# A nanobody interface on ribosomal RNA large subunit methyltransferase H

The target was ribosomal RNA large subunit methyltransferase H, with the sequence: MKLLIVAVGQRVPDWAQTACNDYAKRLPPELKLELKAVKTEPRAGKTLASLLAAERGRIEAAIPRGAQVVALDERGTRLTTLALAERLRGWQLVGDTVALLVGGPDGLDPALRQAAHERIRLSDLTLPHALVRVLLIEQLYRAWSLHAGHPYHRE

The starting nanobody was: QVQLVESGGGLVQAGGTLKLSCAASGSISSLNVLAWYRQAPGKQRELVASINRIDRTLYADSVKGRFTISKDNAENTLYLRMNSLKPEDTAVYYCKAISFDGPDDIEYWGQGTQVTVSS

Predicted structure:
Amino acid sequence: MKLLIVAVGQRVPDWAQTACNDYAKRLPPELKLELKAVKTEPRAGKTLASLLAAERGRIEAAIPRGAQVVALDERGTRLTTLALAERLRGWQLVGDTVALLVGGPDGLDPALRQAAHERIRLSDLTLPHALVRVLLIEQLYRAWSLHAGHPYHRE
Amino acid sequence: QVQLVESGGGLVQAGGTLKLSCAASGSISSLNVLAWYRQAPGKQRELVASINRIDRTLYADSVKGRFTISKDNAENTLYLRMNSLKPEDTAVYYCKAISFDGPDDIEYWGQGTQVTVSS
Repeated sequence: MKLLIVAVGQRVPDWAQTACNDYAKRLPPELKLELKAVKTEPRAGKTLASLLAAERGRIEAAIPRGAQVVALDERGTRLTTLALAERLRGWQLVGDTVALLVGGPDGLDPALRQAAHERIRLSDLTLPHALVRVLLIEQLYRAWSLHAGHPYHRE
Repeated sequence: QVQLVESGGGLVQAGGTLKLSCAASGSISSLNVLAWYRQAPGKQRELVASINRIDRTLYADSVKGRFTISKDNAENTLYLRMNSLKPEDTAVYYCKAISFDGPDDIEYWGQGTQVTVSS
């Protein structure tokens, strides 16, 4: 199966890019991870609604037909590492690409959040969007390592 | 509060067709995800098919091309049309709904309907 992360923001700090790359390399071949970064919408002369709608259009263009859409959302389901591992197994049973949506500084357009197949929350804390990207990839690897019995998961 | 009631289960020969219905006590147009799950004896409950608010569908690999999920917002009913049934499809089939309207997602489950496929 393919894990596709669709994230708003093409420029991230070097530490975030390095961390994303490091954890992505650790994933096994049966969990092909791809990151597609889409452009943020320039703010000049635009309402928040118009800005989010433009970013939604870019996100939707990046989502393959038939993909399961999972939105990262502050009001989504809280997940433990174990619960995320169970979700990963469930996604593998469907076999379609899983598109994990990560919004920009202003979050995801409400239409994307309402149309998702799932909404998940990585933390009750407010996190910078670059760190969310790193955490998401790290947690996907940790969830796999728990399922595979790999010592990385540590408990 | 949404109540879900499945119907249309039964005994059918392999290769046969069956249509399951799930009647909701309230409007399904406000629900974000509607799904069918199944549980065979000794197995975990597994996703069969889902349909979201914008009519995007998902199917388990084991049922692709054979099963079709659909909904009727006017009748507040979710359907599963099952073609080319196999003995491996024998299970209790459950209707599920998810609402994103609260601070946490709310899941609703039906009580299930038995489907038995004889060889």

The site centred on target Gln114 to Arg119, which ran from a helix through a loop into a strand, with Gln68 and the Val94 region nearby. The nanobody met it with its three complementarity-determining regions (CDRs) and part of its framework. Numbering is sequential along each chain, with no antibody scheme applied. All structures and binding effects here were computed, and only experiments could confirm them.

Each candidate carried one substitution in the working design, the best nanobody up to that point, and was compared with it.

## CDR1 and CDR2 around Gln114 and His117

By the model's reckoning, changing asparagine 32 to valine in CDR1 made a weaker binder. Asn32 had hydrogen-bonded to target Gln114, including its backbone, whereas the candidate could not be placed reliably on the target. Valine's side chain cannot form hydrogen bonds, which may explain the loss.

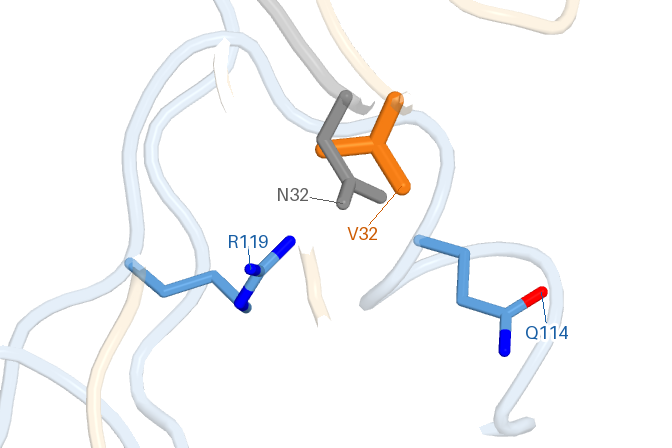
Asparagine 32 to valine near target Gln114 and Arg119, with the old side chain in gray, the new one in orange and target residues in blue. These views use one predicted model apiece and draw its polar contacts as dashes; some don't hold up in repeat predictions, and the text doesn't count them.

Tyrosine 59 to phenylalanine, in CDR2, was predicted to be roughly neutral. Either ring only grazed target Val94, suggesting that the hydroxyl contributed little. A backbone hydrogen bond appeared between binder Asp61 and target Leu93 without evident benefit, and Tyr59 stayed.

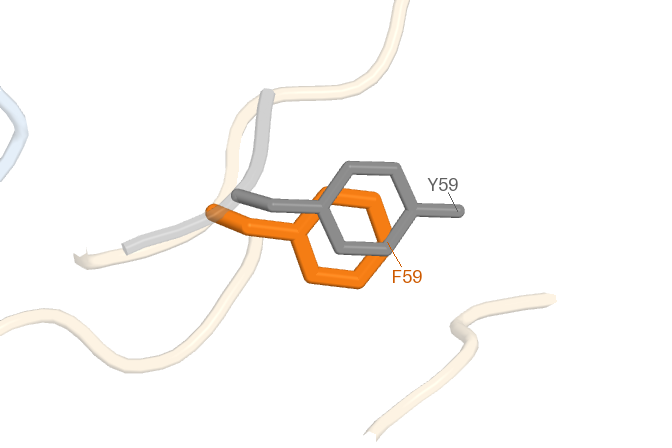
Tyrosine 59 to phenylalanine, with no target residue close enough to be drawn.

The valine 33 to glycine candidate showed poorer predicted binding. Val33, in CDR1, had packed against target His117, and with glycine the model found no convincing complex. Removing the side chain probably took away that packing and may have loosened the loop.

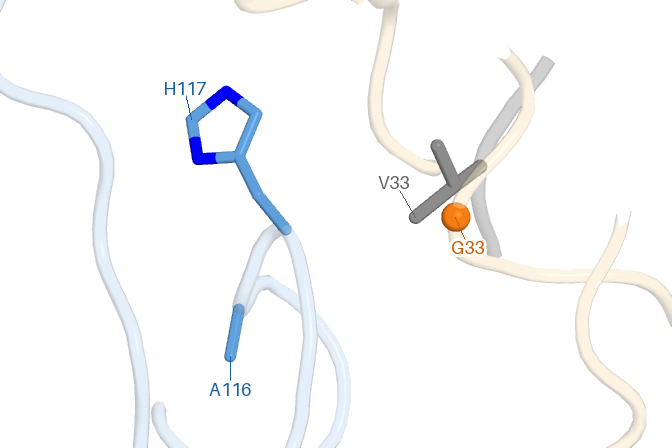
Valine 33 to glycine beside target Ala116 and His117.

The model judged arginine 56 to tyrosine, in CDR2, a weaker binder. Arg56 had only brushed target Ile63, Pro64, Gly66, Ala67, Val69 and His117, yet the candidate's binding mode was uncertain. Such light contacts did not explain the result, although a rigid ring may fit less easily here than a flexible chain.

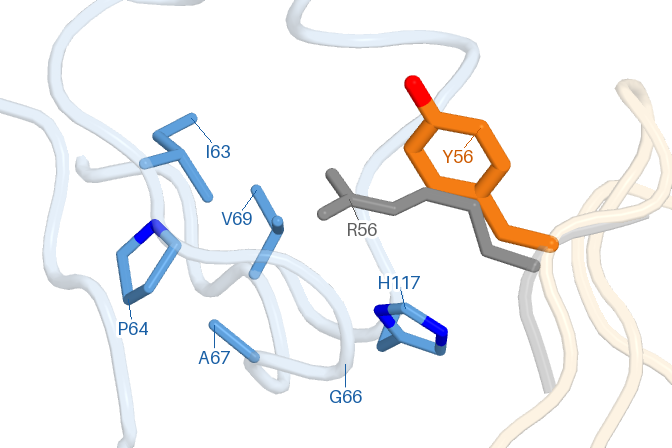
Arginine 56 to tyrosine near target Ile63, Pro64, Gly66, Ala67, Val69 and His117.

Asparagine 32 to alanine probably worsened binding, according to the calculation. No dependable arrangement emerged once the amide that bonded to target Gln114 was gone. Since small alanine shared valine's outcome, lost hydrogen bonding seemed a likelier cause than crowding.

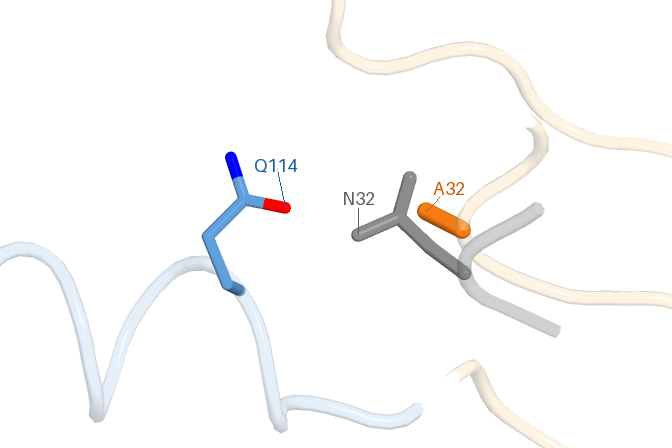
Asparagine 32 to alanine beside target Gln114.

Poorer binding was also computed for valine 33 to glutamine. A longer, polar side chain replaced the one resting on target His117, and the complex could not be modelled with confidence. Together with the glycine result, this suggested a need for compact, nonpolar packing.

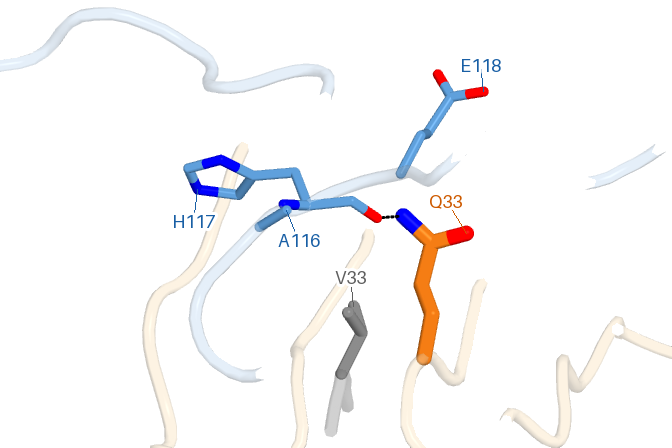
Valine 33 to glutamine near target Ala116, His117 and Glu118.

## CDR3 and Arg119

In the model's estimate, phenylalanine 100 to serine bound more weakly. Phe100 had packed against target Gln114, Ala116 and Arg119, while its backbone hydrogen-bonded to Arg119. The serine candidate had no well-defined position on the target, presumably because so small a side chain could not replace the ring's broad surface.

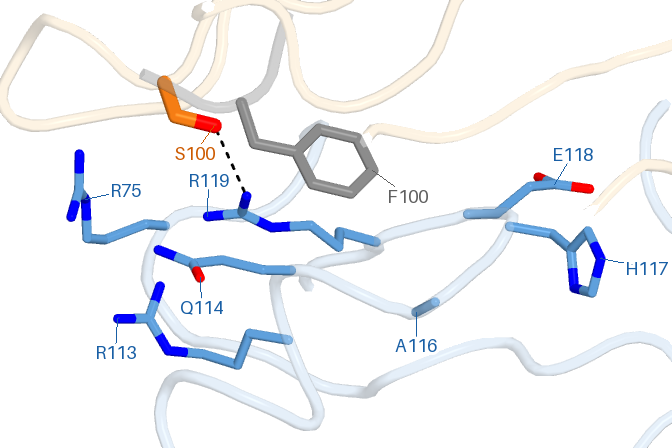
Phenylalanine 100 to serine among target Arg75, Arg113, Gln114, Ala116, His117, Glu118 and Arg119.

Aspartate 105 to tryptophan was likewise expected to worsen binding. Asp105 had formed a salt bridge with target Arg119, and with tryptophan the docking became unreliable. Lost charge pairing, added bulk or both could have been responsible. The working design was still the starting nanobody.

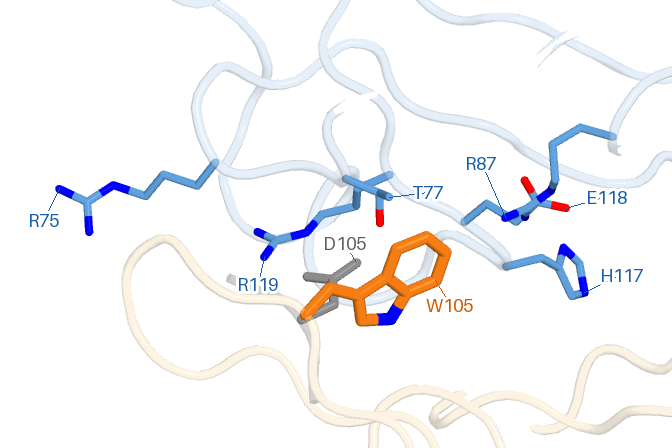
Aspartate 105 to tryptophan, laid onto the earlier design's pose, near target Arg75, Thr77, Arg87, His117, Glu118 and Arg119.

## CDR2 between Ala115 and Gln68

The arginine 53 to valine candidate showed essentially unchanged predicted binding. Arg53 had hydrogen-bonded to target Gln114, whereas valine made only glancing contact with Gln114 and Ala115. The bond seemed dispensable in this background, but with nothing gained, Arg53 was kept.

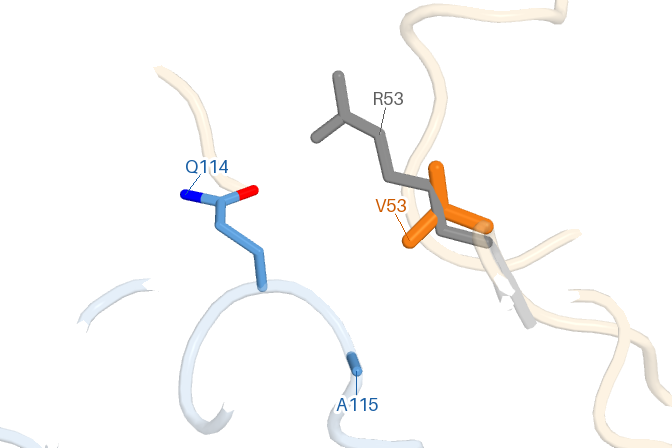
Arginine 53 to valine beside target Gln114 and Ala115.

The model rated asparagine 52 to phenylalanine a weaker binder. Asn52 had hydrogen-bonded to the backbone of target Ala115, and the candidate yielded no trustworthy complex. Phenylalanine's side chain could not supply that bond and may also have been too large.

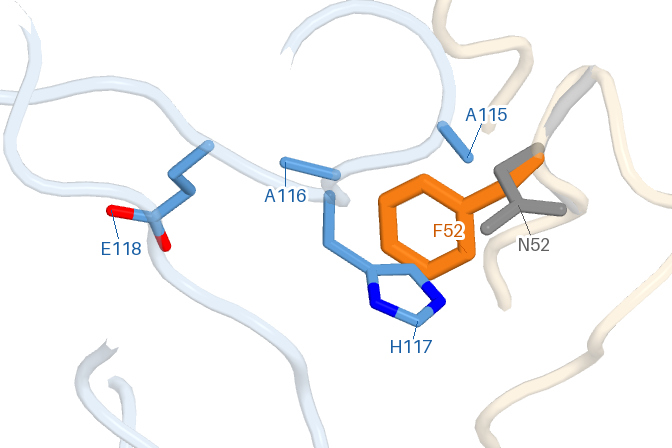
Asparagine 52 to phenylalanine, laid onto the earlier design's pose, near target Ala115, Ala116, His117 and Glu118.

Leucine 58 to valine was predicted to bind far better, and became the working design. Both side chains packed against target Gln68 and His117, so the visible differences lay elsewhere. Binder Leu47 now packed on target Val94, the backbone of binder Arg56 hydrogen-bonded to target His117, and binder Asp61 formed a backbone-to-backbone hydrogen bond with Val94. Meanwhile, binder Phe100 lost its backbone bond to target Arg119.

The shorter side chain may have let CDR2 and the adjoining framework settle closer. A substitution can thus matter through its neighbours while keeping its own partners.

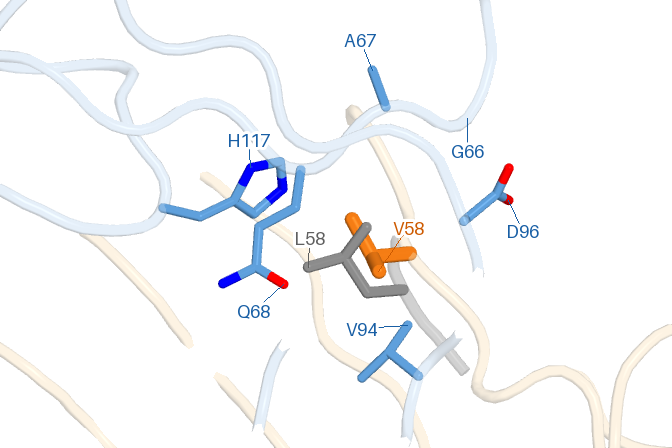
Leucine 58 to valine among target Gly66, Ala67, Gln68, Val94, Asp96 and His117.

Arginine 53 to valine, now made alongside Val58, showed far poorer predicted binding. Arg53 had still been hydrogen-bonding to target Gln114, and this time the model could not settle on a complex without it. The contacts did not reveal why the same substitution had been tolerated earlier. Perhaps the adjusted fit depended more on this arginine; in any case, tolerance in one background did not transfer to the next.

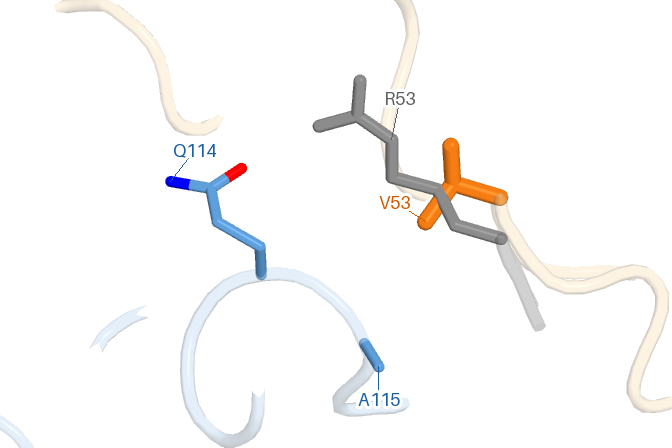
Arginine 53 to valine in the Val58 design, beside target Gln114 and Ala115.

By the model's account, threonine 57 to isoleucine bound about as well as the working design. Both residues only skimmed target Gly66, so the extra hydrophobic surface probably had little to pack against. A hydrogen bond between binder Asp105 and target Thr77 disappeared without apparent cost, and Thr57 was retained.

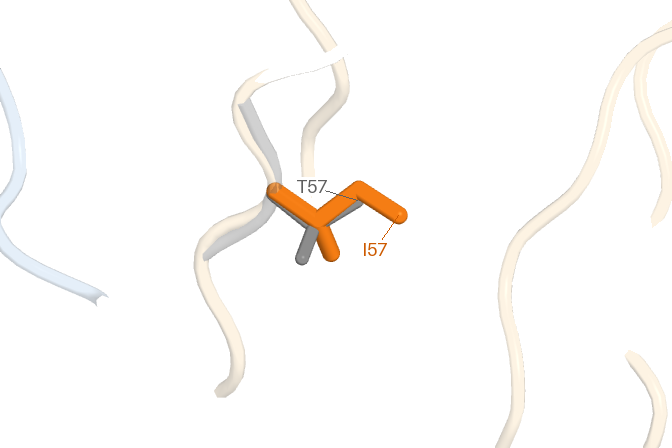
Threonine 57 to isoleucine, with no target residue near enough to be drawn.

## CDR3 and CDR2 around Ala116

Phenylalanine 100 to tyrosine, in CDR3, gave a large predicted improvement and joined Val58 in the working design. Phe100 had packed on target Gln114, Ala116, Glu118 and Arg119. Tyrosine kept this packing except at Glu118 and added a hydrogen bond to the Ala116 backbone, while the bond from binder Asp105 to target Thr77 was lost.

Tyrosine probably suited the position because it combined a broad ring with a hydroxyl able to reach the target's main chain. Serine had offered a hydroxyl too, but neither the reach nor the packing.

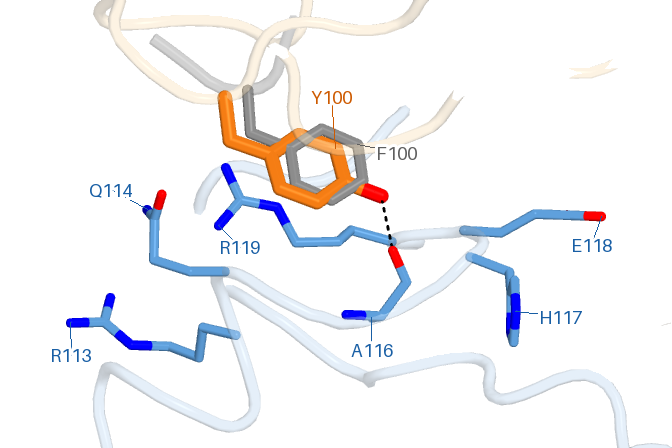
Phenylalanine 100 to tyrosine among target Arg113, Gln114, Ala116, His117, Glu118 and Arg119.

The asparagine 52 to threonine candidate, in CDR2, showed far poorer computed binding and was set aside. Threonine preserved the packing on target Ala115 and His117 but not the hydrogen bond to the Ala115 backbone. Elsewhere, binder Arg56 gained packing on target Val69, and binder Tyr100 lost its packing on target Ala116. With both a large ring and a small polar residue disfavored here, the reach and geometry of asparagine's amide seemed to be what mattered.

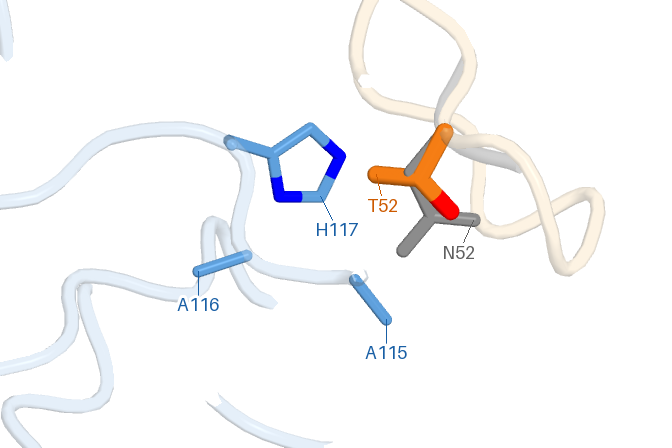
Asparagine 52 to threonine beside target Ala115, Ala116 and His117.

## The whole interface

The best design carried leucine 58 to valine and phenylalanine 100 to tyrosine. It was predicted to bind far better than the starting nanobody, with a confidently modelled interface.

Its sequence was: QVQLVESGGGLVQAGGTLKLSCAASGSISSLNVLAWYRQAPGKQRELVASINRIDRTVYADSVKGRFTISKDNAENTLYLRMNSLKPEDTAVYYCKAISYDGPDDIEYWGQGTQVTVSS

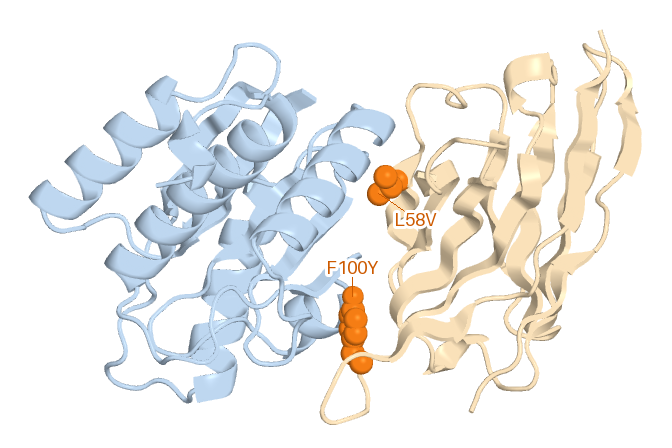
The whole final complex, with the target in pale blue, the binder in pale orange and the side chains that differ from the start as orange spheres.

The predictions favored a binder that gripped target Gln114 to Arg119 through hydrogen bonds, several to the target's backbone, supported by well-sized packing. On the binder, that meant amides at 32 and 52 for Gln114 and Ala115, and arginine at 53 for Gln114 once Val58 was present. Compact valines suited 33 and 58, on either of which His117 could rest. Position 100 called for an aromatic ring, preferably tyrosine for its bond to Ala116, and aspartate at 105 complemented Arg119. Binder Leu47, Asp61 and Lys64 extended the interface to target Val94 through Asp96, though they were never varied.

The predictions argued against replacing either asparagine, putting glycine or glutamine at 33, shrinking the side chain at 100, or introducing bulky rings at 52, 56 or 105. The modest substitutions at peripheral positions 57 and 59 made little computed difference.